# Designing a minibinder for a DUF2124 domain protein

A phenylalanine on a surface loop marks one end of this site, where the starting binder meets it with side chains from two helices. The target is a DUF2124 domain-containing protein from Methanosarcinaceae, possibly one domain of it, and the binder has 71 residues in three helices.

Target sequence: MEVINNANGIGGLLTSFRGLVKDSKKVMFIGTAGFCTPFAEIMAYVLRDTPIEVGFIPDIRNHEAKAIVSTPSGMQIGEDIDYHADTVVLLGGLAMPKMNIDVNDIKKNLEDILEGSDSTTVIGVCFQSMFDTQCWIGPVDFDYIIDSDMAVSTIKV

Starting binder: SSEREELVPGIRQFISSLRRAIRLAERMLAEDDDDGDEALRRYLRMLQENLEEAQEHEEHPDDLLDILDSQ

Predicted complex (target, then binder):
């Protein structure tokens, strides 16, 4: 693993994310609704003026995928969409022990989401090394992790 | 400018969603007998820190806009 970028705060999170997805066609966030929703919404916001499609899948329920759409009031959860995407962002709240989510189900769902894409990217976004402390890095084939502890690092995995 | 006006609604949505996430975390901690749930307590603290920073950006959106424009 190699740290390839360091930044700070919300701005650092957003610029790091935007850099990793600049060539994406469709970005699917995966997280626990409520807990992870704020981060999906603000990260989708930096893509608001791009043709990149953005959606959100709650936990492991791929068929509940919904669009994240730009409105005058900010980014909001929209209508049901197809869950397939070329880029996936796993949100770290997903790995919290109380969420009781089996990492093997995540791995299986990722493979399904990415099926059919020629070029794929798997990104983790977490705070305080959540994916490392919960031992998700091996089981999940992350390409990059954006990890924050008030300082933001992008790690090539 | 129109970029600043667009940024503020995004920040406000983030603040609103952070408040909802904080309330959810607080309810889970109150309903759970596991006083040793360090991960959930750390997550709650992280949400609170992000809320404070987001509120600063809402008041001074040019600072965040400058960061976004620098890349």

Every structure and binding outcome described here is a computational prediction, not a measurement. Each design mutates the reference, meaning the best design so far, and is compared with it.

## The hydrophobic centre and helix 3

Design 1 changes Phe14 to Tyr, Leu40 to Pro, Leu47 to Ile and Leu64 to Tyr. Phe14 lies against target Ile10, Pro38, Phe39 and Ile42. Leu40 meets target Phe35, Met96 and Lys98, Leu47 meets target Phe39, and Leu64 grazes target Gly11. The result is a far poorer predicted binder. No reliable placement emerges, so contacts offer no explanation, though a proline within helix 2 could disturb the fold.

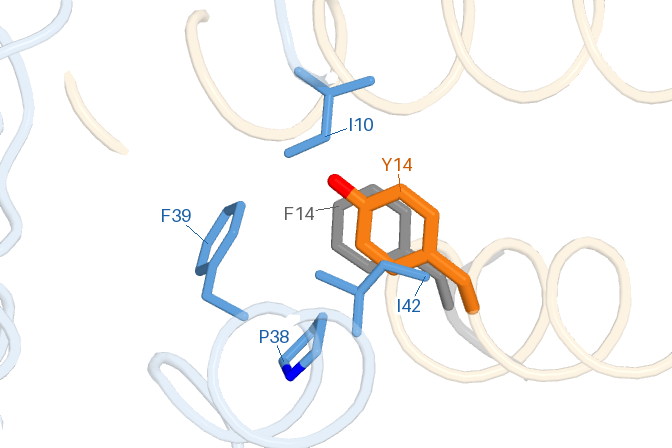
Phe14 to Tyr near target Ile10, Pro38, Phe39 and Ile42, with the old side chain gray, the new one orange and target residues blue. Only one of the repeated predictions is pictured each time, with dashes for its possible hydrogen bonds; the text counts only contacts that most of the models share.

Design 2 takes Ala54 to Glu and Leu68 to Phe. Ala54 skims target Ile10, while Leu68, in helix 3, rests on target Leu14 and forms a backbone hydrogen bond with target Arg18. The pair is predicted to be very damaging. Phe68 sits on target Tyr45 instead, and the salt bridge from binder Glu6 to target Arg48 disappears. The larger side chains may not fit the original pose.

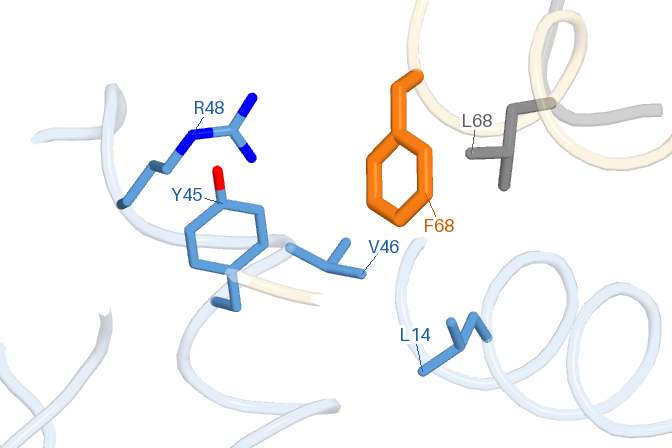
Leu68 to Phe with target Leu14, Tyr45, Val46 and Arg48, the old binder laid onto the new pose.

Design 3 combines Gln13 to Ile with Ile67 to Gln. Gln13 hydrogen-bonds to target Glu41, and Ile67 covers target Gly11. These mutations are expected to hurt. Gln67 gains a hydrogen bond to the backbone of target Asn8, but Ile13 touches only target Ser73. Losing a polar partner for the glutamate is a plausible cost.

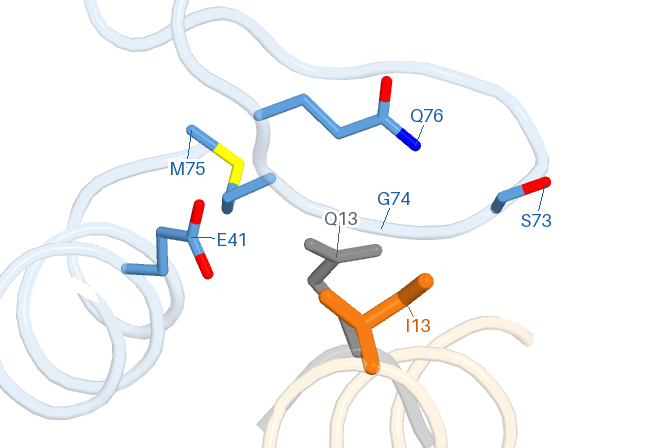
Gln13 to Ile with target Glu41, Ser73, Gly74, Met75 and Gln76.

Design 4 changes the central Phe14 to Ile, and Leu24, which lies on target Gly34 and Phe35, to His. It is a much poorer predicted binder. Ile14 retains only target Ile42, and His24 only target Phe35. The short, branched isoleucine probably cannot span the hydrophobic patch.

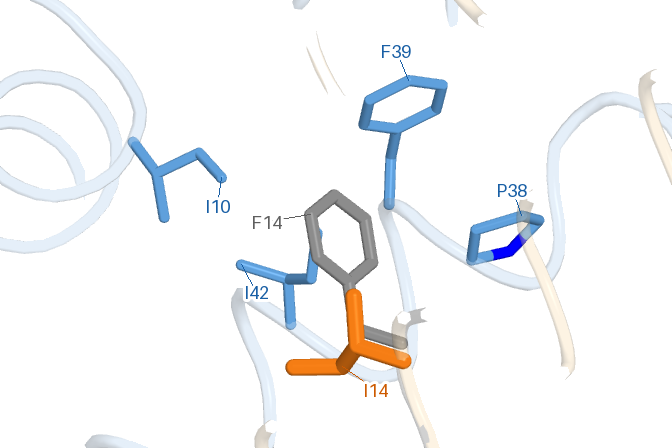
Phe14 to Ile with target Ile10, Pro38, Phe39 and Ile42.

## Helix 1 along target Glu41 and Tyr45

Design 5 makes Gly10 to Met and Ser17 to Arg. Gly10 hardly reaches target Ile42, Tyr45 and Gly74, while Ser17 touches target Pro38 and hydrogen-bonds to target Glu41. The pair is predicted to be advantageous and becomes the reference. Met10 settles against target Ile42 and Tyr45. Arg17 forms a salt bridge with target Glu41 and a hydrogen bond to target Gln76. Charge pairing, added packing and the removal of a helix-weakening glycine could all contribute.

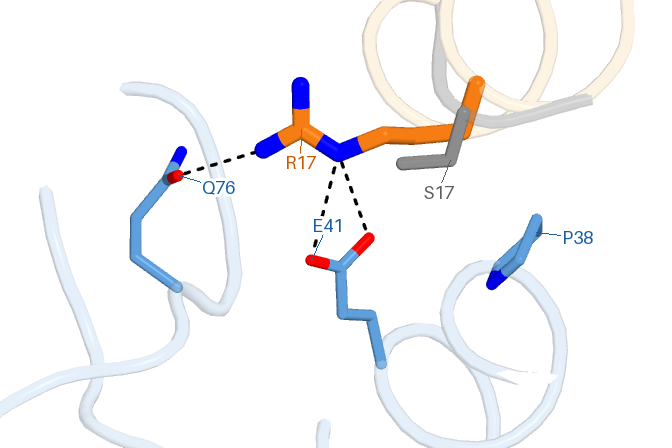
Ser17 to Arg with target Pro38, Glu41 and Gln76.

Design 6 takes Gln13 to Tyr and Arg17 to Leu, both at residues that bond to target Glu41 and Gln76. This gives a poorer predicted binder. Tyr13 merely leans on target Gln76, and Leu17 on target Pro38. The target glutamate loses these polar partners, which likely explains the decline.

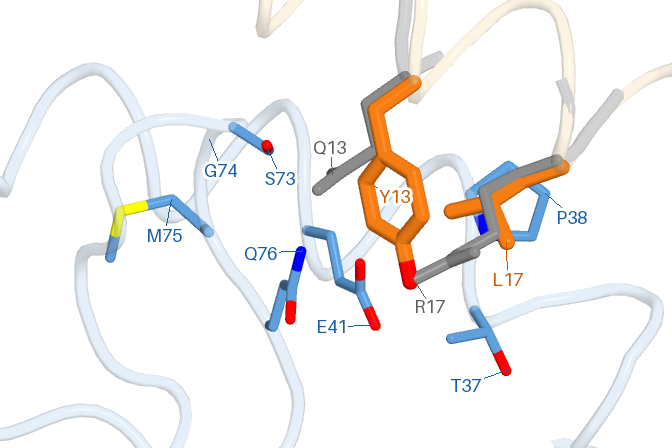
Gln13 to Tyr and Arg17 to Leu with target Pro38, Glu41, Met75 and Gln76.

Design 7 introduces Pro9 to Ala, Met10 to Ala, Gln13 to Asn and Asp33 to Pro. Pro9 touches target Ser73, Met10 covers target Ile42 and Tyr45, Gln13 bonds to target Glu41, Gln76 and the Met75 backbone, and Asp33 has no lasting contact. The set is expected to help, and all four mutations pass into the new reference. Ala9 still meets target Ser73, Ala10 keeps target Tyr45, and Asn13 preserves the bonds to target Glu41 and Gln76. Contacts do not explain the gain. Alanine may steady helix 1 and proline may stiffen the following loop, but no mutation is tested alone.

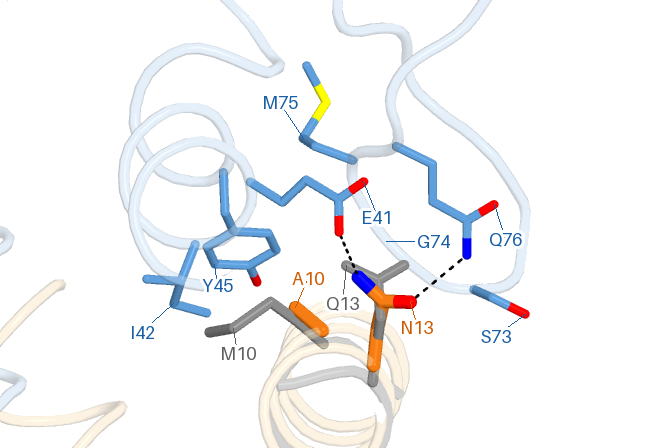
Gln13 to Asn and Met10 to Ala with target Glu41, Ile42, Tyr45 and Gln76.

## Packing around target Phe35 and Phe39

Design 8 changes Glu6 to Asp, Phe14 to Pro, Met28 to Ala and Leu64 to Ile. Glu6 pairs with target Arg48, Phe14 fills the centre, Met28 lies on target Phe35, Lys98 and Met99, and Leu64 grazes target Gly11. Together they are expected to hurt badly. Asp6 loses the salt bridge, Pro14 loses target Ile10 and Phe39, and Ala28 makes no lasting contact. Shortened side chains and a proline inside helix 1 probably compound one another.

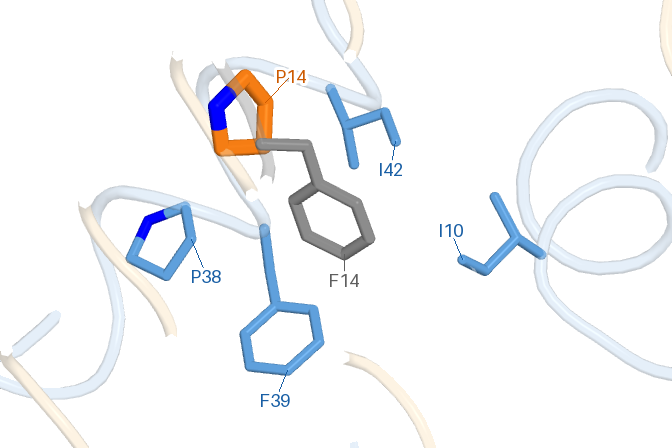
Phe14 to Pro with target Ile10, Pro38, Phe39 and Ile42.

Design 9 carries Leu47 to Tyr, Glu53 to Asp, Ala54 to Leu and Leu68 to Arg. Leu47 meets target Phe39, Glu53 meets target Gly9 and Ile10, Ala54 skims target Ile10, and Leu68 rests on target Leu14. The combination is predicted to be severely damaging. Tyr47 and Leu54 gain contacts, but Arg68 lands beside target Arg48, which loses its salt bridge to binder Glu6. Charge repulsion and a shifted pose may outweigh the extra packing.

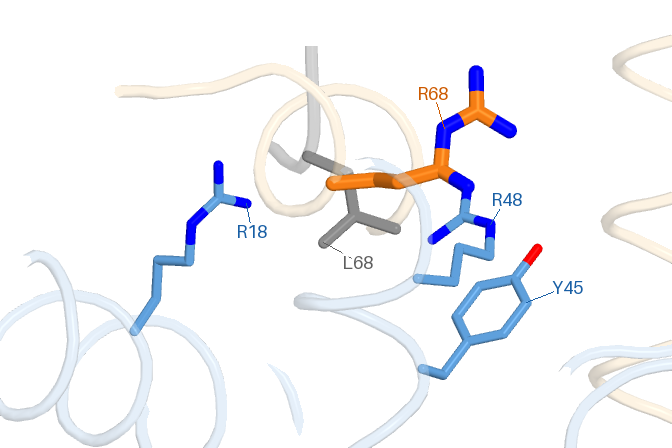
Leu68 to Arg with target Arg18, Tyr45 and Arg48, the old binder laid onto the new pose.

Design 10 has Ala9 to His, Arg17 to Leu, Met28 to Tyr and Tyr43 to Pro. Ala9 touches target Ser73, Arg17 pairs with target Glu41, and Met28 and Tyr43 both lie on target Phe35, with Tyr43 also bonding to its backbone. A poorer predicted binder results. Tyr28 keeps the methionine's partners, but Leu17 cannot form the salt bridge and Pro43 retains only target Met96. Either loss could be responsible.

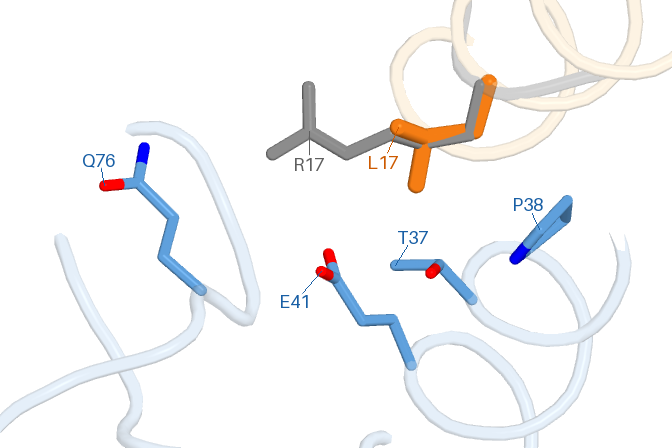
Arg17 to Leu with target Thr37, Pro38, Glu41 and Gln76.

Design 11 changes Phe14 to Met, Leu24 to Met, Arg42 to Met and Met46 to Ser. Phe14 occupies the centre, Leu24 touches target Phe35, Arg42 brushes target Gln128, and Met46 meets target Phe39 and Phe127. The set is predicted to be tolerated, and the reference stands. Met14 still reaches target Ile10, Phe39 and Ile42, suggesting that a long, flexible, nonpolar side chain can replace the ring. Ser46 gives up target Phe39, while Met42 lies against target Gln128.

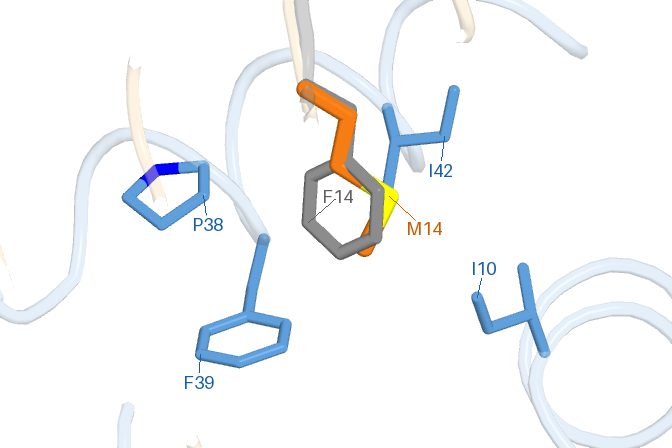
Phe14 to Met with target Ile10, Pro38, Phe39 and Ile42.

Design 12 takes Ser2 to Arg, away from the interface, and Leu24 to Met, beside target Phe35. Predicted binding is about unchanged, and neither mutation is kept. Arg2 finds no partner, and Met24 appears to supply the same nonpolar contact as leucine.

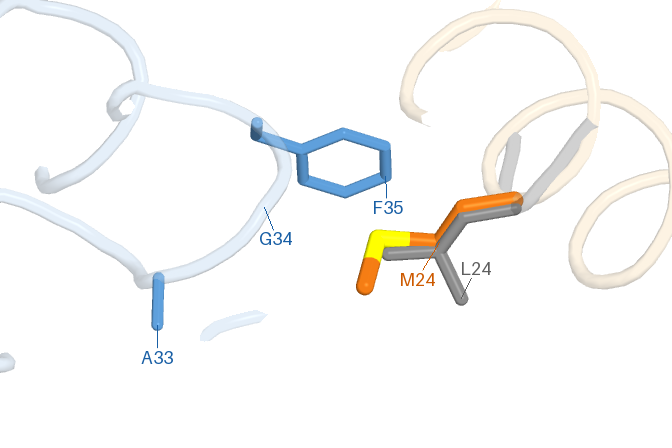
Leu24 to Met with target Ala33, Gly34 and Phe35.

## Helices 2 and 3 and the tail

Design 13 combines Leu47 to His, Ala54 to Gln, Leu64 to Val and Leu68 to Gln. The original residues touch target Phe39, Ile10, Gly11 and Leu14 respectively, the middle two only lightly. This is a far poorer predicted binder. With no dependable pose, the cause is uncertain, but added polarity on this nonpolar face may weaken both fold and interface.

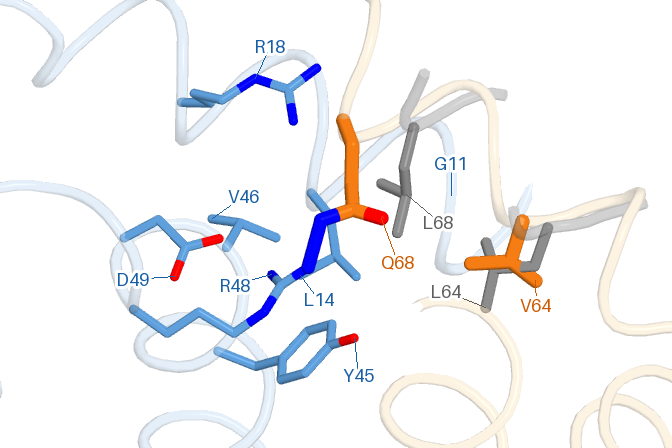
Leu68 to Gln and Leu64 to Val near target Gly11, Leu14, Arg18 and Tyr45.

Design 14 makes Asp37 to Ser, Arg42 to Met, Met46 to Gly and Gln71 to Asn. Asp37 pairs with target Lys98, Arg42 brushes target Gln128, Met46 meets target Phe39 and Phe127, and Gln71 touches target Thr15. The mutations are expected to make little difference and are not adopted. Ser37 hydrogen-bonds to the lysine, Gly46 and Asn71 scarcely reach the target, and binder Tyr43 picks up target Phe127. These contacts seem dispensable or easily compensated.

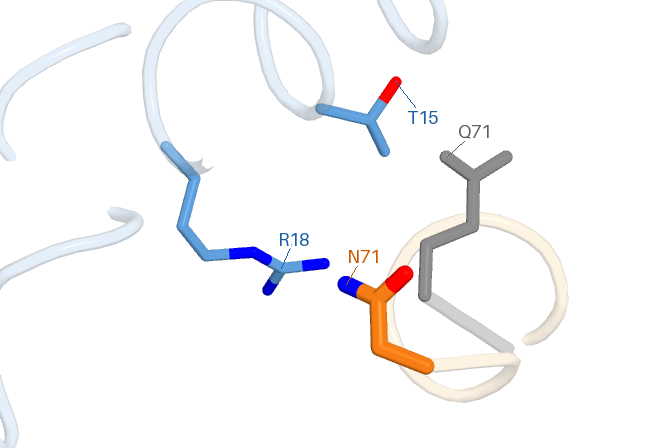
Gln71 to Asn with target Thr15 and Arg18.

## The two faces of helix 1

Design 15 changes Ala10 to Val, against target Tyr45, and Leu18 to Phe, against target Pro38 and Phe39. The pair is expected to hurt greatly. Both keep their partners, yet hydrogen bonds from binder Leu7 to target Tyr45 and from binder Asn13 to target Glu41 vanish. Helix 1 may be nudged aside by the ring or by valine's branching. Size alone at position 10 is an unlikely cause, since an earlier reference carries methionine there.

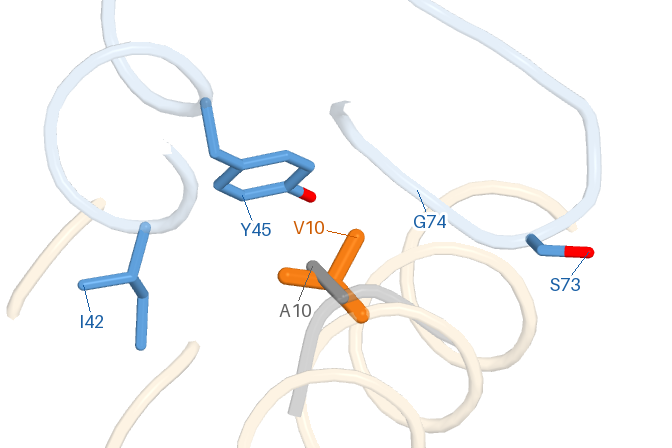
Ala10 to Val with target Ile42, Tyr45, Ser73 and Gly74.

Design 16 brings Phe14 to Tyr, Ala25 to Glu, Ala39 to Gln and Leu64 to His. Phe14 fills the centre, while the others touch target Phe35, Pro97 and, faintly, Gly11 respectively. The changes are predicted to be highly damaging. Tyr14 loses target Ile10, His64 has no lasting contact, and the salt bridge at binder Glu6 breaks. Polar groups in nonpolar surroundings are a likely cause, though the blame cannot be divided.

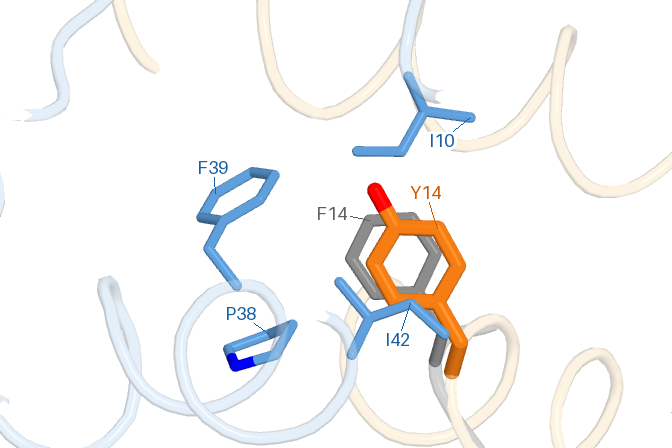
Phe14 to Tyr with target Ile10, Pro38, Phe39 and Ile42.

Design 17 changes Arg19 to Glu and Glu58 to Asp, neither of which holds a target contact. Both together are predicted to be tolerated, leaving the reference in place. The replacements also stay clear of the target, which probably explains why even a charge reversal matters little.

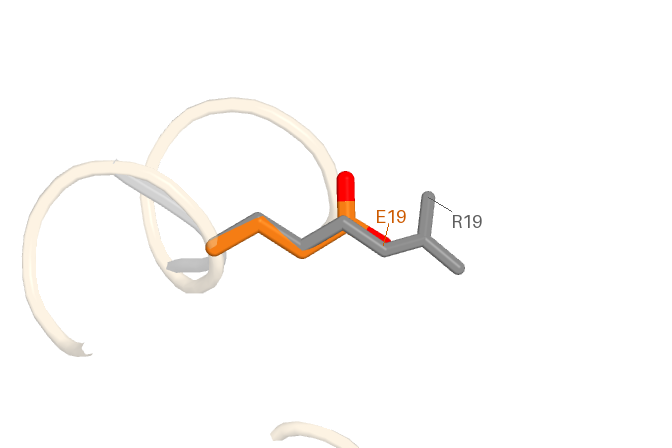
Arg19 to Glu, with no target residue close enough to draw.

Design 18 carries Leu18 to Trp, Leu24 to Glu, Ile67 to His and Leu68 to Gly. Leu18 lies on target Pro38 and Phe39, and the others on target Phe35, Gly11 and Leu14 respectively. It is a much poorer predicted binder. Trp18 keeps only target Phe39, Glu24 puts a charge against target Phe35, and positions 67 and 68 all but leave the surface. Crowding at the centre and lost helix 3 packing may both contribute.

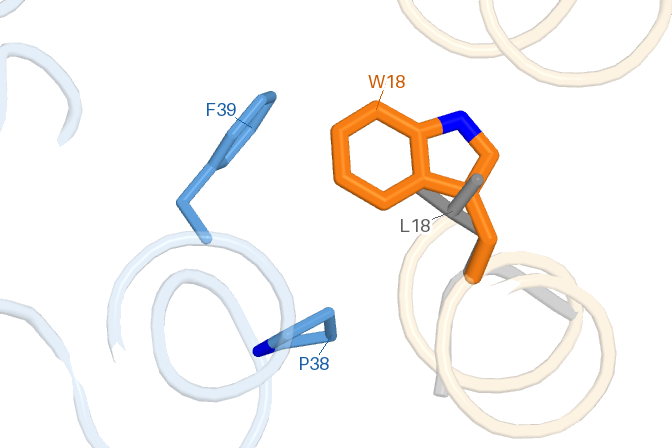
Leu18 to Trp with target Pro38 and Phe39.

## The complete interface

Design 7 is the best overall, a better predicted binder than the start, with a confidently modelled interface. Its net mutations are Pro9 to Ala, Gly10 to Ala, Gln13 to Asn, Ser17 to Arg and Asp33 to Pro.

Final binder: SSEREELVAAIRNFISRLRRAIRLAERMLAEDPDDGDEALRRYLRMLQENLEEAQEHEEHPDDLLDILDSQ

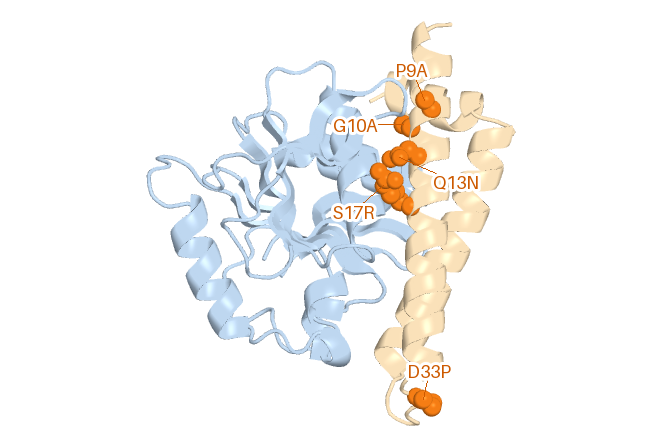
The final complex, with the target pale blue, the binder pale orange and side chains that differ from the start as orange spheres.

The predictions favor a nonpolar centre with polar partners along its edge, although every design changes several residues, so single-position preferences are inferences. Binder position 14 suits Phe or Met, spanning target Ile10, Phe39 and Ile42. Leucines at binder positions 18, 47 and 68 are best retained against target Pro38, Phe39 and Leu14. Around target Phe35, the favored binder keeps Leu or Met at 24, along with Met28, Leu40 and Tyr43.

At the edge, the predictions favor binder Arg17 and an amide at position 13 facing target Glu41, with binder Ala10 against target Tyr45 and binder Glu6 paired with target Arg48. Binder positions 2, 19, 42, 46 and 58 appear permissive. The designs predicted to fare poorly argue against prolines in the middle of the contact helices, aromatic rings at 18, larger residues at 54, replacing Leu64, and polar or charged groups on the nonpolar face.